# Substitutions in a nanobody against a Paenibacillus HicB-family antitoxin

The target is the type II toxin-antitoxin system HicB family antitoxin from Paenibacillus.

Target sequence: MQDIKFQVLFEIDQSEKNVTAYIPALRLGAKGDTIEEARENALDLIEMEYEAALSQGRQIPQHTAFMEVLTMPAKKTINI

Starting nanobody sequence: QVKLEESGGGLVQAGGSLRLSCAASGRTSSILVMGWFRQTPGKERELVAAIRLSSGSAHYADSVKGRFTISRDNAKSTVYLQMNSLKPEDTAVYYCAARDAVIKALYWGPGTQVTVSS

In silico complex, binder last:
């Protein structure tokens, strides 16, 4: 049986000292005080949505997002 | 087995509030996460809010953030959904769900209708 994979974006908020785990395929986010807690909470959401989708005979889209680094020119410094 | 019973649904005017309750009974020791889904005719059930019972950590769909609050009372094996600033788009059947960590499946309540009139 093949594992089902979900993409998760973790954002660290150093000022609030929390972590957000966003799941693009579900358009849902979870929070935690640590990365590990946010991951556990994200897995809870994933498992609830997956079991709900199975009960309804539907599929959840997977691999719906990607991360890309875009470059823009910075203003030039005229002197040091 | 686990039995879930929702209450608190009904008819309310737009801008109003409702509080849903979901009482869990039976073998609840393996239930670690509970939540609320909603469904309109012809559409899929969508997760509205979920809470980890041990920590009280709550999570919300974007469409309800800032308006809905999920909470729990572990002594009563009950979760609540406080729904404020209700909109006609919130009209749906609201289902309580509980995930059993041992069997890795959801228990569902029978659902309670929420109708928001304009």

Every structure and every binding outcome below is computed; none has been measured in an experiment.

## CDR3 and the target helix from Asp44 to Ala52

The first variant carries R99K, in the third binding loop (CDR3) of the nanobody, whose residues are numbered sequentially along the chain. It scores above the incumbent, here the starting design, and the substitution is carried forward. Arg99 packs against the target's Glu47 and forms a salt bridge with it. Lys99 keeps that salt bridge, adds another to the target's Asp44, and also packs on Met48. Elsewhere, binder His59 gains packing on the target's Lys31 and a hydrogen bond to its backbone, binder Tyr60 pairs backbone to backbone with Gly29, and binder Ser57 loses its hydrogen bond to Glu37. The second acidic partner for a positively charged side chain is a likely contributor to the gain.

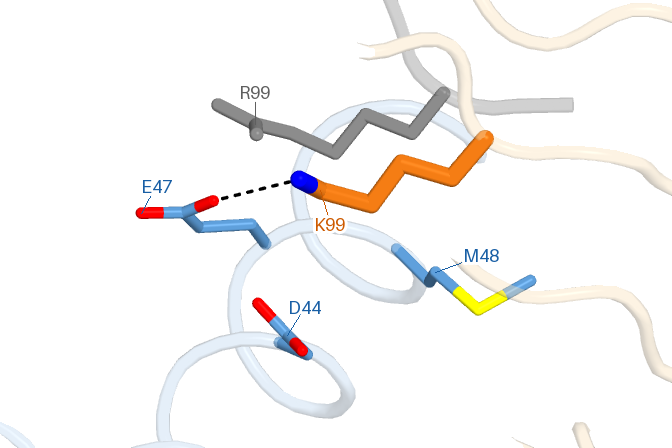
Close-up of R99K, with the old side chain in gray, the new one in orange and target residues Asp44, Glu47 and Met48 in blue. Each close-up shows one of several predicted models, with close polar atoms joined by dashes; only those that persist from model to model count as bonds in the text.

The next variant combines K99R, which restores the original arginine, with L106M, also in CDR3. It scores far below the incumbent, which stays as it was. In the incumbent, Lys99 bridges Asp44 and Glu47, while Leu106 packs on the target's Met48, Glu51 and Ala52. With both substitutions in place, the binder is no longer placed confidently on the target, so no new contacts can be read. Both changes are chemically mild, the old contacts do not explain so large a drop, and the pair cannot be separated.

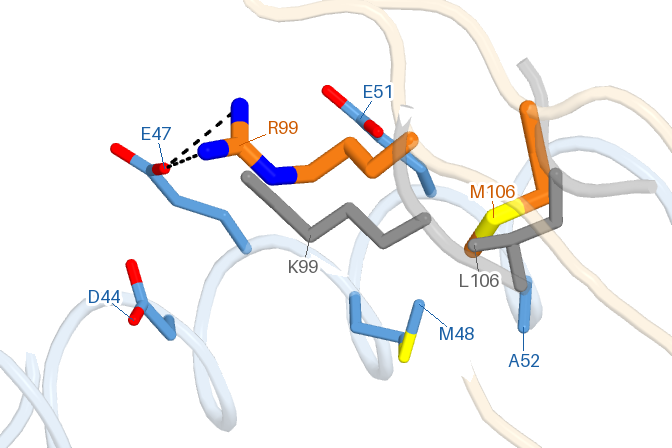
Close-up of K99R and L106M, with target residues Asp44, Glu47, Met48, Glu51 and Ala52.

## CDR2 and its neighbors in CDR3

S57P, in the second binding loop (CDR2), is tried together with L106F in CDR3. This variant also scores far below the incumbent, and neither substitution is kept. Ser57 makes only light contact with the target's Lys31, Glu37 and Asn41, whereas Leu106 is well packed on Met48, Glu51 and Ala52. The prediction gives no dependable placement for Pro57 or Phe106. One possible reason is that the larger, aromatic phenylalanine does not fit where leucine did, but the proline may be equally responsible.

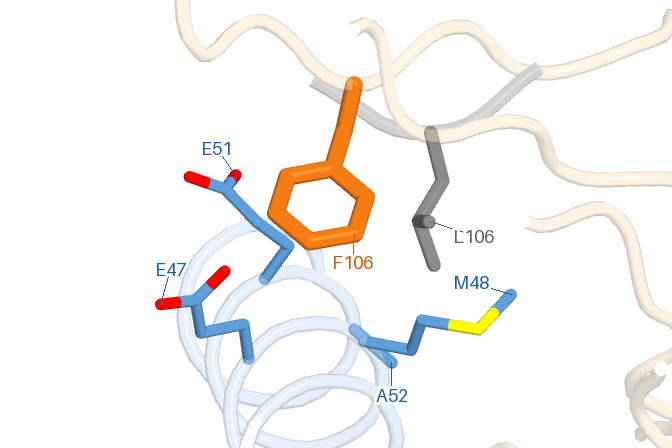
Close-up of L106F, with target residues Glu47, Met48, Glu51 and Ala52.

Two tryptophans enter CDR2 in the following variant, through A50W and S57W. The result falls far below the incumbent, so Ala50 and Ser57 remain. Both are small residues at the edge of contact: Ala50 lightly touches the target's Leu45, and Ser57 grazes Lys31, Glu37 and Asn41. The modelled complex loses its confident arrangement once both are replaced. Tryptophan is the largest side chain, and a lack of room for it at one or both positions is a plausible cause.

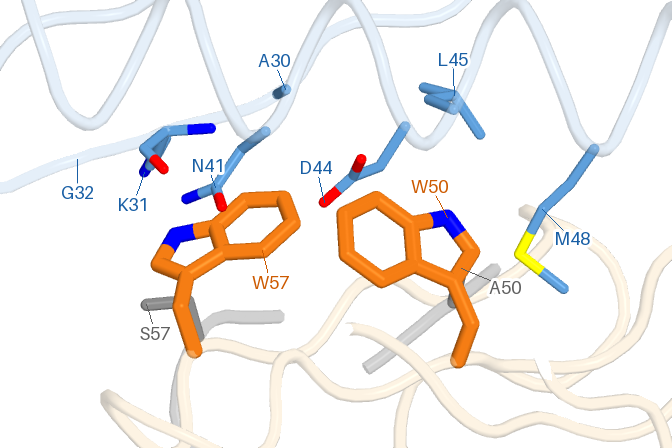
Close-up of A50W and S57W, with target residues Ala30, Lys31, Gly32, Asn41, Asp44, Leu45 and Met48.

A105L and L106F change adjacent CDR3 residues. Together they score far below the incumbent and are dropped. Ala105 has only a slight contact with the target's Glu51, while its neighbor Leu106 packs on Met48, Glu51 and Ala52. No trustworthy interface is predicted for the double variant. Both new side chains are larger than the old ones, so crowding may be to blame, though the share of each is unknown.

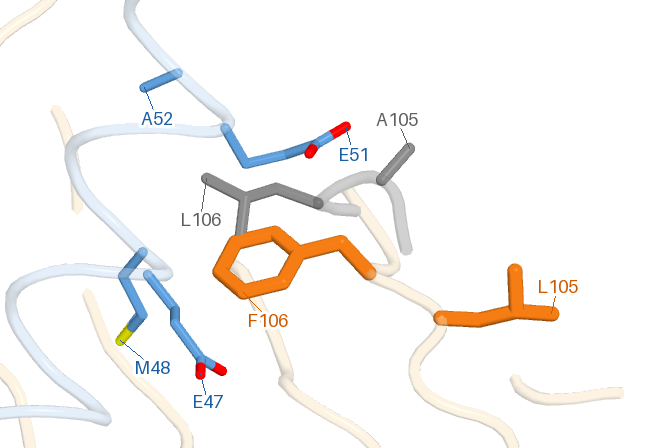
Close-up of A105L and L106F, with target residues Glu47, Met48, Glu51 and Ala52.

## CDR1 and CDR2 around Leu45 and Met48

V33L, in the first binding loop (CDR1), is paired with A50R in CDR2. The variant scores far below the incumbent, which is unchanged. Val33 packs on the target's Asp44 and Met48, and Ala50 sits lightly against Leu45. Neither Leu33 nor Arg50 can be assigned contacts, because the predicted complex is not confident. Both substitutions add bulk beside the target, which may disturb the fit; which one matters more cannot be told.

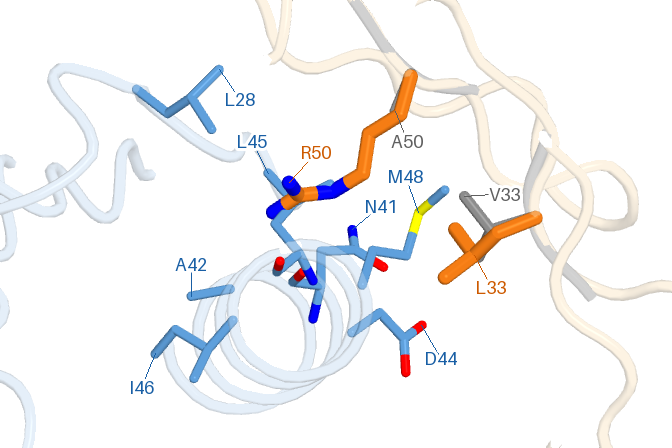
Close-up of V33L and A50R, with the variant laid onto the earlier design's pose and target residues Leu28, Asn41, Ala42, Asp44, Leu45, Ile46 and Met48.

## CDR3 beside Glu47 and Glu51

K104Y and A105Y place two tyrosines side by side in CDR3. They score far below the incumbent, and Lys104 and Ala105 are retained. Each of the original residues makes only marginal contact with the target's Glu51. After the change, the model no longer settles on a reliable interface. The pair adds two bulky aromatic rings at the edge of the contact, a likely but unproven source of trouble.

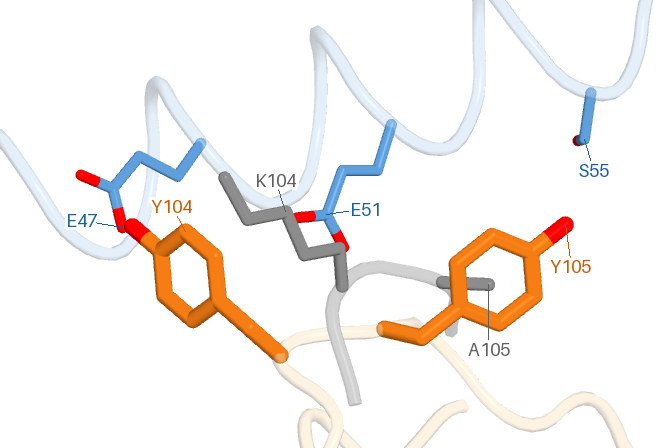
Close-up of K104Y and A105Y, with the variant laid onto the earlier design's pose and target residues Glu47, Glu51 and Ser55.

K99R returns, this time alongside A105R. The outcome is again far below the incumbent, and Lys99 and Ala105 stay. Here the complex is still placed with confidence, so the contacts can be compared. Lys99 bridges Asp44 and Glu47; Arg99 bridges Glu47 and Glu51 instead, giving up Asp44. Arg105 touches Glu51 no more firmly than Ala105 did. Binder His59 no longer packs on the target's Lys31, Tyr60 loses its backbone pairing with Gly29, and Asp62 loses a hydrogen bond to Tyr22. The decline may reflect this wider loosening, since position 99 still has two acidic partners.

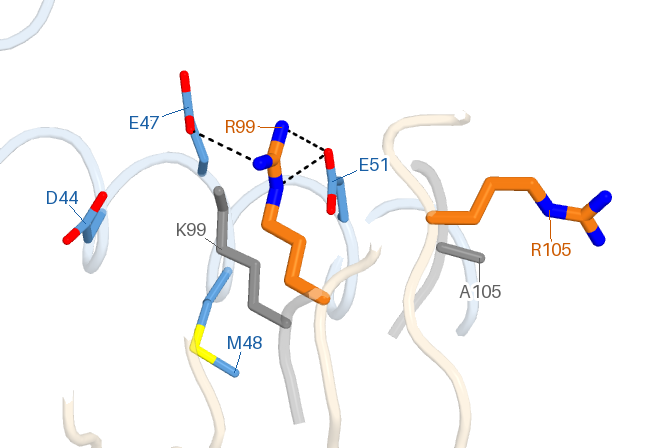
Close-up of K99R and A105R, with target residues Asp44, Glu47, Met48 and Glu51.

K99M stands alone, so its effect can be isolated. It scores far below the incumbent, and the lysine is kept. Lys99 holds salt bridges to Asp44 and Glu47 and packs on Met48. Methionine is similarly long but uncharged, and with it the binder has no confident position on the target. The probable reason is the missing positive charge, since an uncharged side chain cannot form a salt bridge with either acid.

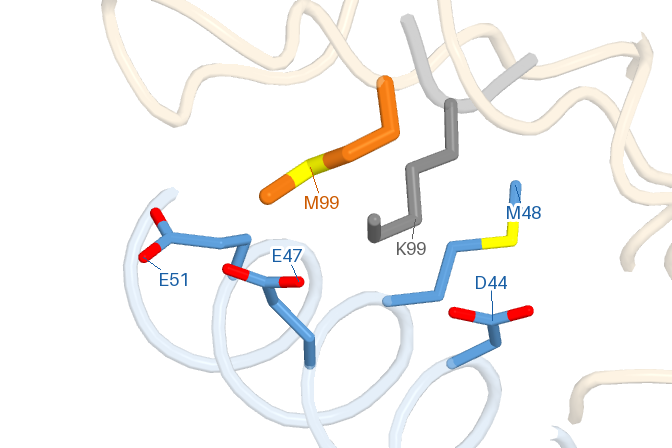
Close-up of K99M, with target residues Asp44, Glu47, Met48 and Glu51.

## CDR1 facing Asp44 and Met48

V33F in CDR1 is combined with A50Y in CDR2. This variant scores far below the incumbent and is set aside. Val33 packs on Asp44 and Met48, and Ala50 brushes Leu45; for Phe33 and Tyr50, no interface is predicted reliably. Two aromatic side chains replace two smaller ones, so excess size is a reasonable suspicion, without showing which position suffers.

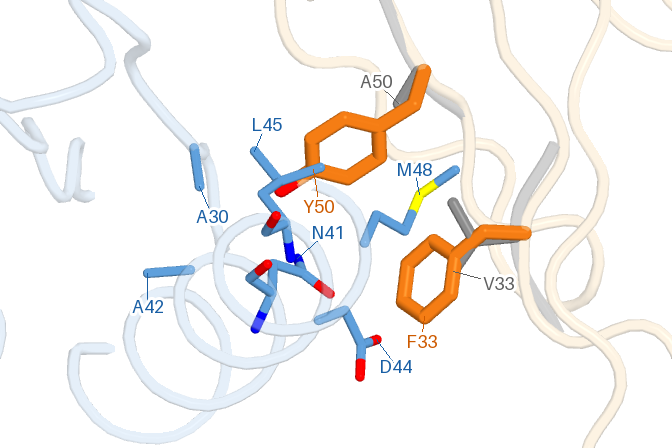
Close-up of V33F and A50Y, with the variant laid onto the earlier design's pose and target residues Ala30, Asn41, Ala42, Asp44, Leu45 and Met48.

V33N is tried with M34L, its neighbor in CDR1. The variant scores above the incumbent, and both substitutions are carried forward. Val33 packs on Asp44 and Met48, but its hydrocarbon side chain cannot hydrogen-bond. Asn33 still packs on Asp44 and now forms a hydrogen bond with it. Met34 has no steady contact with the target, while Leu34 just reaches Met48; binder Leu47 also gains packing on Met48. A polar side chain facing acidic Asp44 is a sensible explanation, although M34L may contribute.

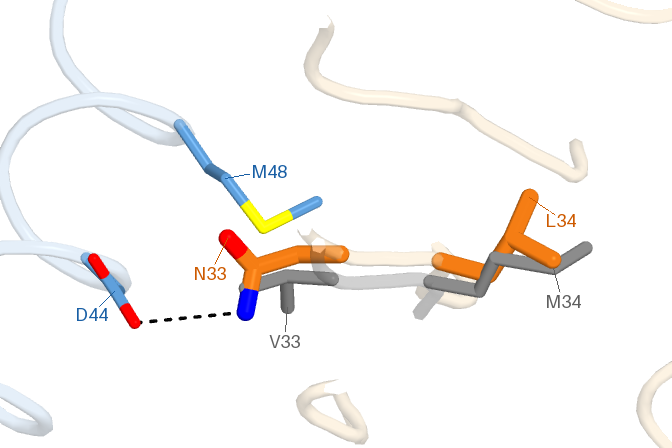
Close-up of V33N and M34L, with target residues Asp44 and Met48.

## The CDR3 edge and the base of CDR1

K104S is a single substitution in CDR3. It scores below the incumbent, a plain loss rather than a large one, and Lys104 is retained. Both lysine and serine make only faint contact with the target's Glu51, so the listed contacts do not explain the result. Losing a positive charge near an acidic residue is one possibility.

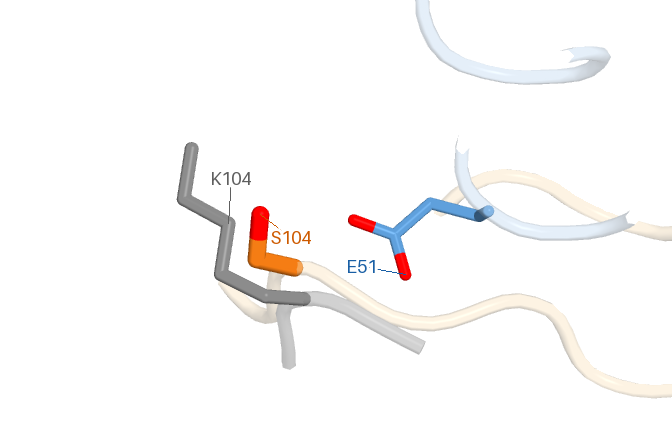
Close-up of K104S, with target residue Glu51.

G35E, at the base of CDR1, is joined by A105T in CDR3. Together they score far below the incumbent, and neither is adopted. Gly35 lies lightly against the target's Met48, and Ala105 has a similarly slight contact with Glu51. The predicted binding arrangement becomes unreliable with both changes. Glutamate brings size and negative charge to a spot where glycine has no side chain, which may be the larger problem, but the threonine is not excluded.

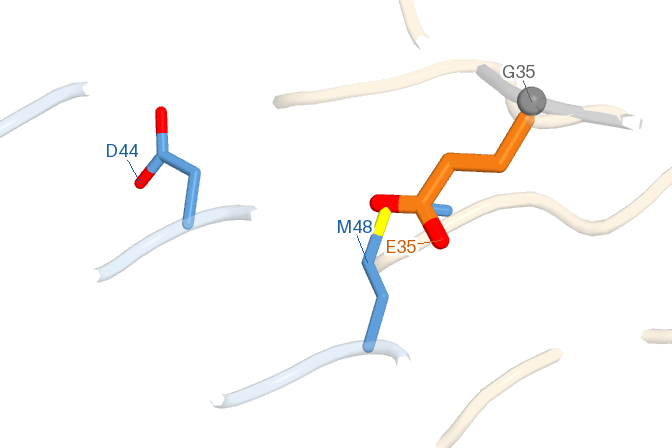
Close-up of G35E, with the variant laid onto the earlier design's pose and target residues Asp44 and Met48.

## CDR2 and CDR3 around Asp44 and Leu45

A58G in CDR2 comes with K99R in CDR3. The variant scores above the incumbent, and both substitutions are carried forward. Neither Ala58 nor Gly58 has a steady contact with the target. In this incumbent, Lys99 bridges only Glu47 while packing on Glu47 and Met48. Arg99 keeps the packing but moves its salt bridge to Asp44. Binder Asn33 gains packing on Met48, and binder Leu47 loses its own. The contact with Asp44 may help, yet the effect of A58G remains unexplained and the two cannot be separated.

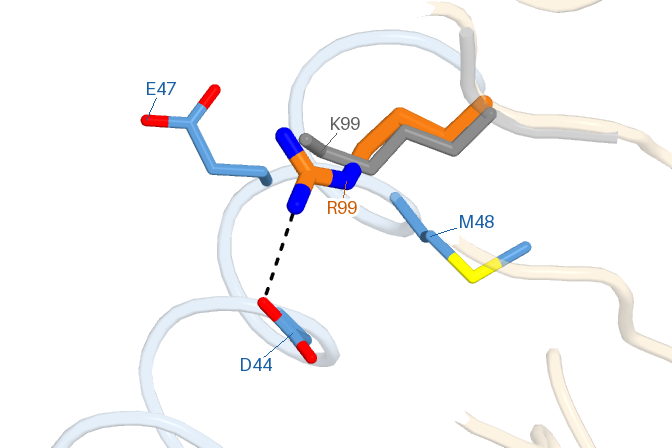
Close-up of K99R, with target residues Asp44, Glu47 and Met48.

L106A tests CDR3 position 106 on its own. It scores far below the incumbent, and the leucine stays. Leu106 packs on the target's Met48, Glu51 and Ala52; with Ala106, the complex has no dependable placement. Alanine is also nonpolar but much smaller, so the likely cause is the loss of packing volume.

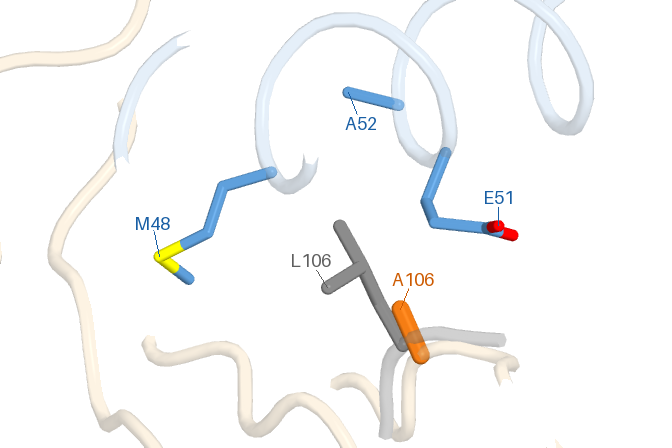
Close-up of L106A, with target residues Met48, Glu51 and Ala52.

A50I in CDR2 is combined with A105L in CDR3. The pair scores far below the incumbent, leaving both alanines in place. Ala50 lightly touches Leu45 and Met48, and Ala105 does the same with Glu51. The modelled interface is not confident after the change. Greater bulk at one or both of these close but lightly used positions may be the reason.

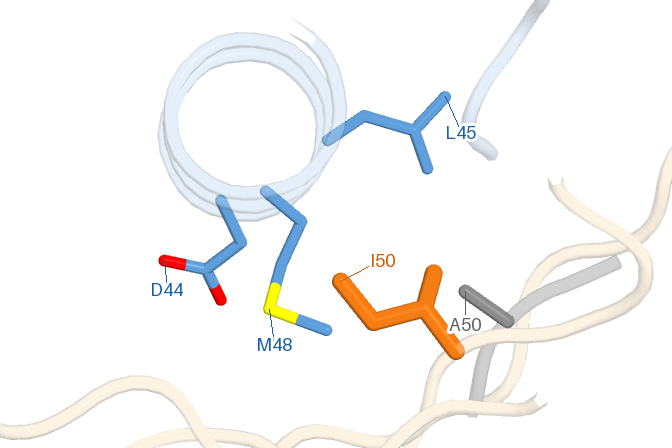
Close-up of A50I, with target residues Asp44, Leu45 and Met48.

## The complete interface

The best design overall is the variant that introduces A58G and K99R on top of V33N and M34L. It scores far above the starting design, and its predicted interface is confident. Relative to the start it keeps V33N, M34L and A58G, while position 99 is arginine once more.

Final nanobody sequence: QVKLEESGGGLVQAGGSLRLSCAASGRTSSILNLGWFRQTPGKERELVAAIRLSSGSGHYADSVKGRFTISRDNAKSTVYLQMNSLKPEDTAVYYCAARDAVIKALYWGPGTQVTVSS

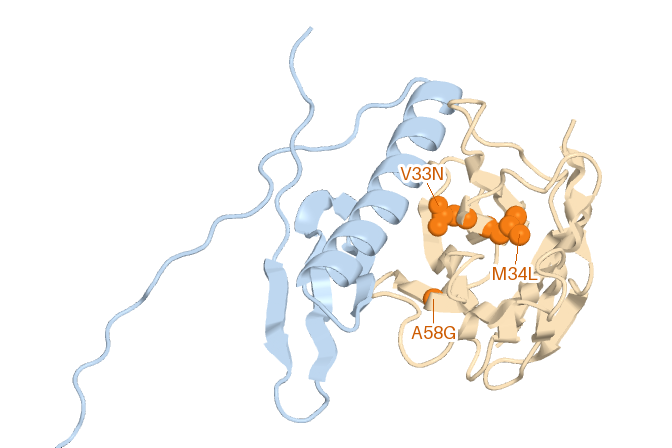
The whole final complex, with the target in pale blue, the binder in pale orange and the side chains that differ from the start as orange spheres.

## What this target wants from a binder

The predictions favor a positively charged side chain at binder position 99, close to the target's Asp44 and Glu47. Methionine alone there costs a great deal. The choice between lysine and arginine depends on the surroundings: each appears in an improved design, and arginine also appears in two poor pairs.

Position 106 favors leucine, packed on Met48, Glu51 and Ala52. Alanine fails by itself; phenylalanine and methionine fail only in combinations, so the case against them is weaker.

At position 33, asparagine is favored for its hydrogen bond to Asp44, with the reservation that it arrives with M34L. Leucine and phenylalanine do poorly there, each alongside a change at position 50.

Small residues are the safer choice at positions 50 and 105. Every larger replacement tried there accompanies a large loss, but always with a second substitution. The same caution applies to Ser57 and Gly35. Lysine is preferred to serine at position 104, even though its contact is slight. Glycine at position 58 belongs to the best design without a visible reason.

Other predicted contacts complete the interface but are not varied here. Binder Arg52 forms a salt bridge with Asp44, and binder Glu44 forms one with the target's Arg58. Binder Phe37 and Trp108 supply nonpolar packing near Ala52, and His59 packs around Ala30, Lys31, Asn41 and Leu45. The predictions therefore favor positive or hydrogen-bonding groups facing Asp44 and Glu47, a well-fitted leucine near Met48 and Ala52, and restraint in adding bulk where the chains already lie close together.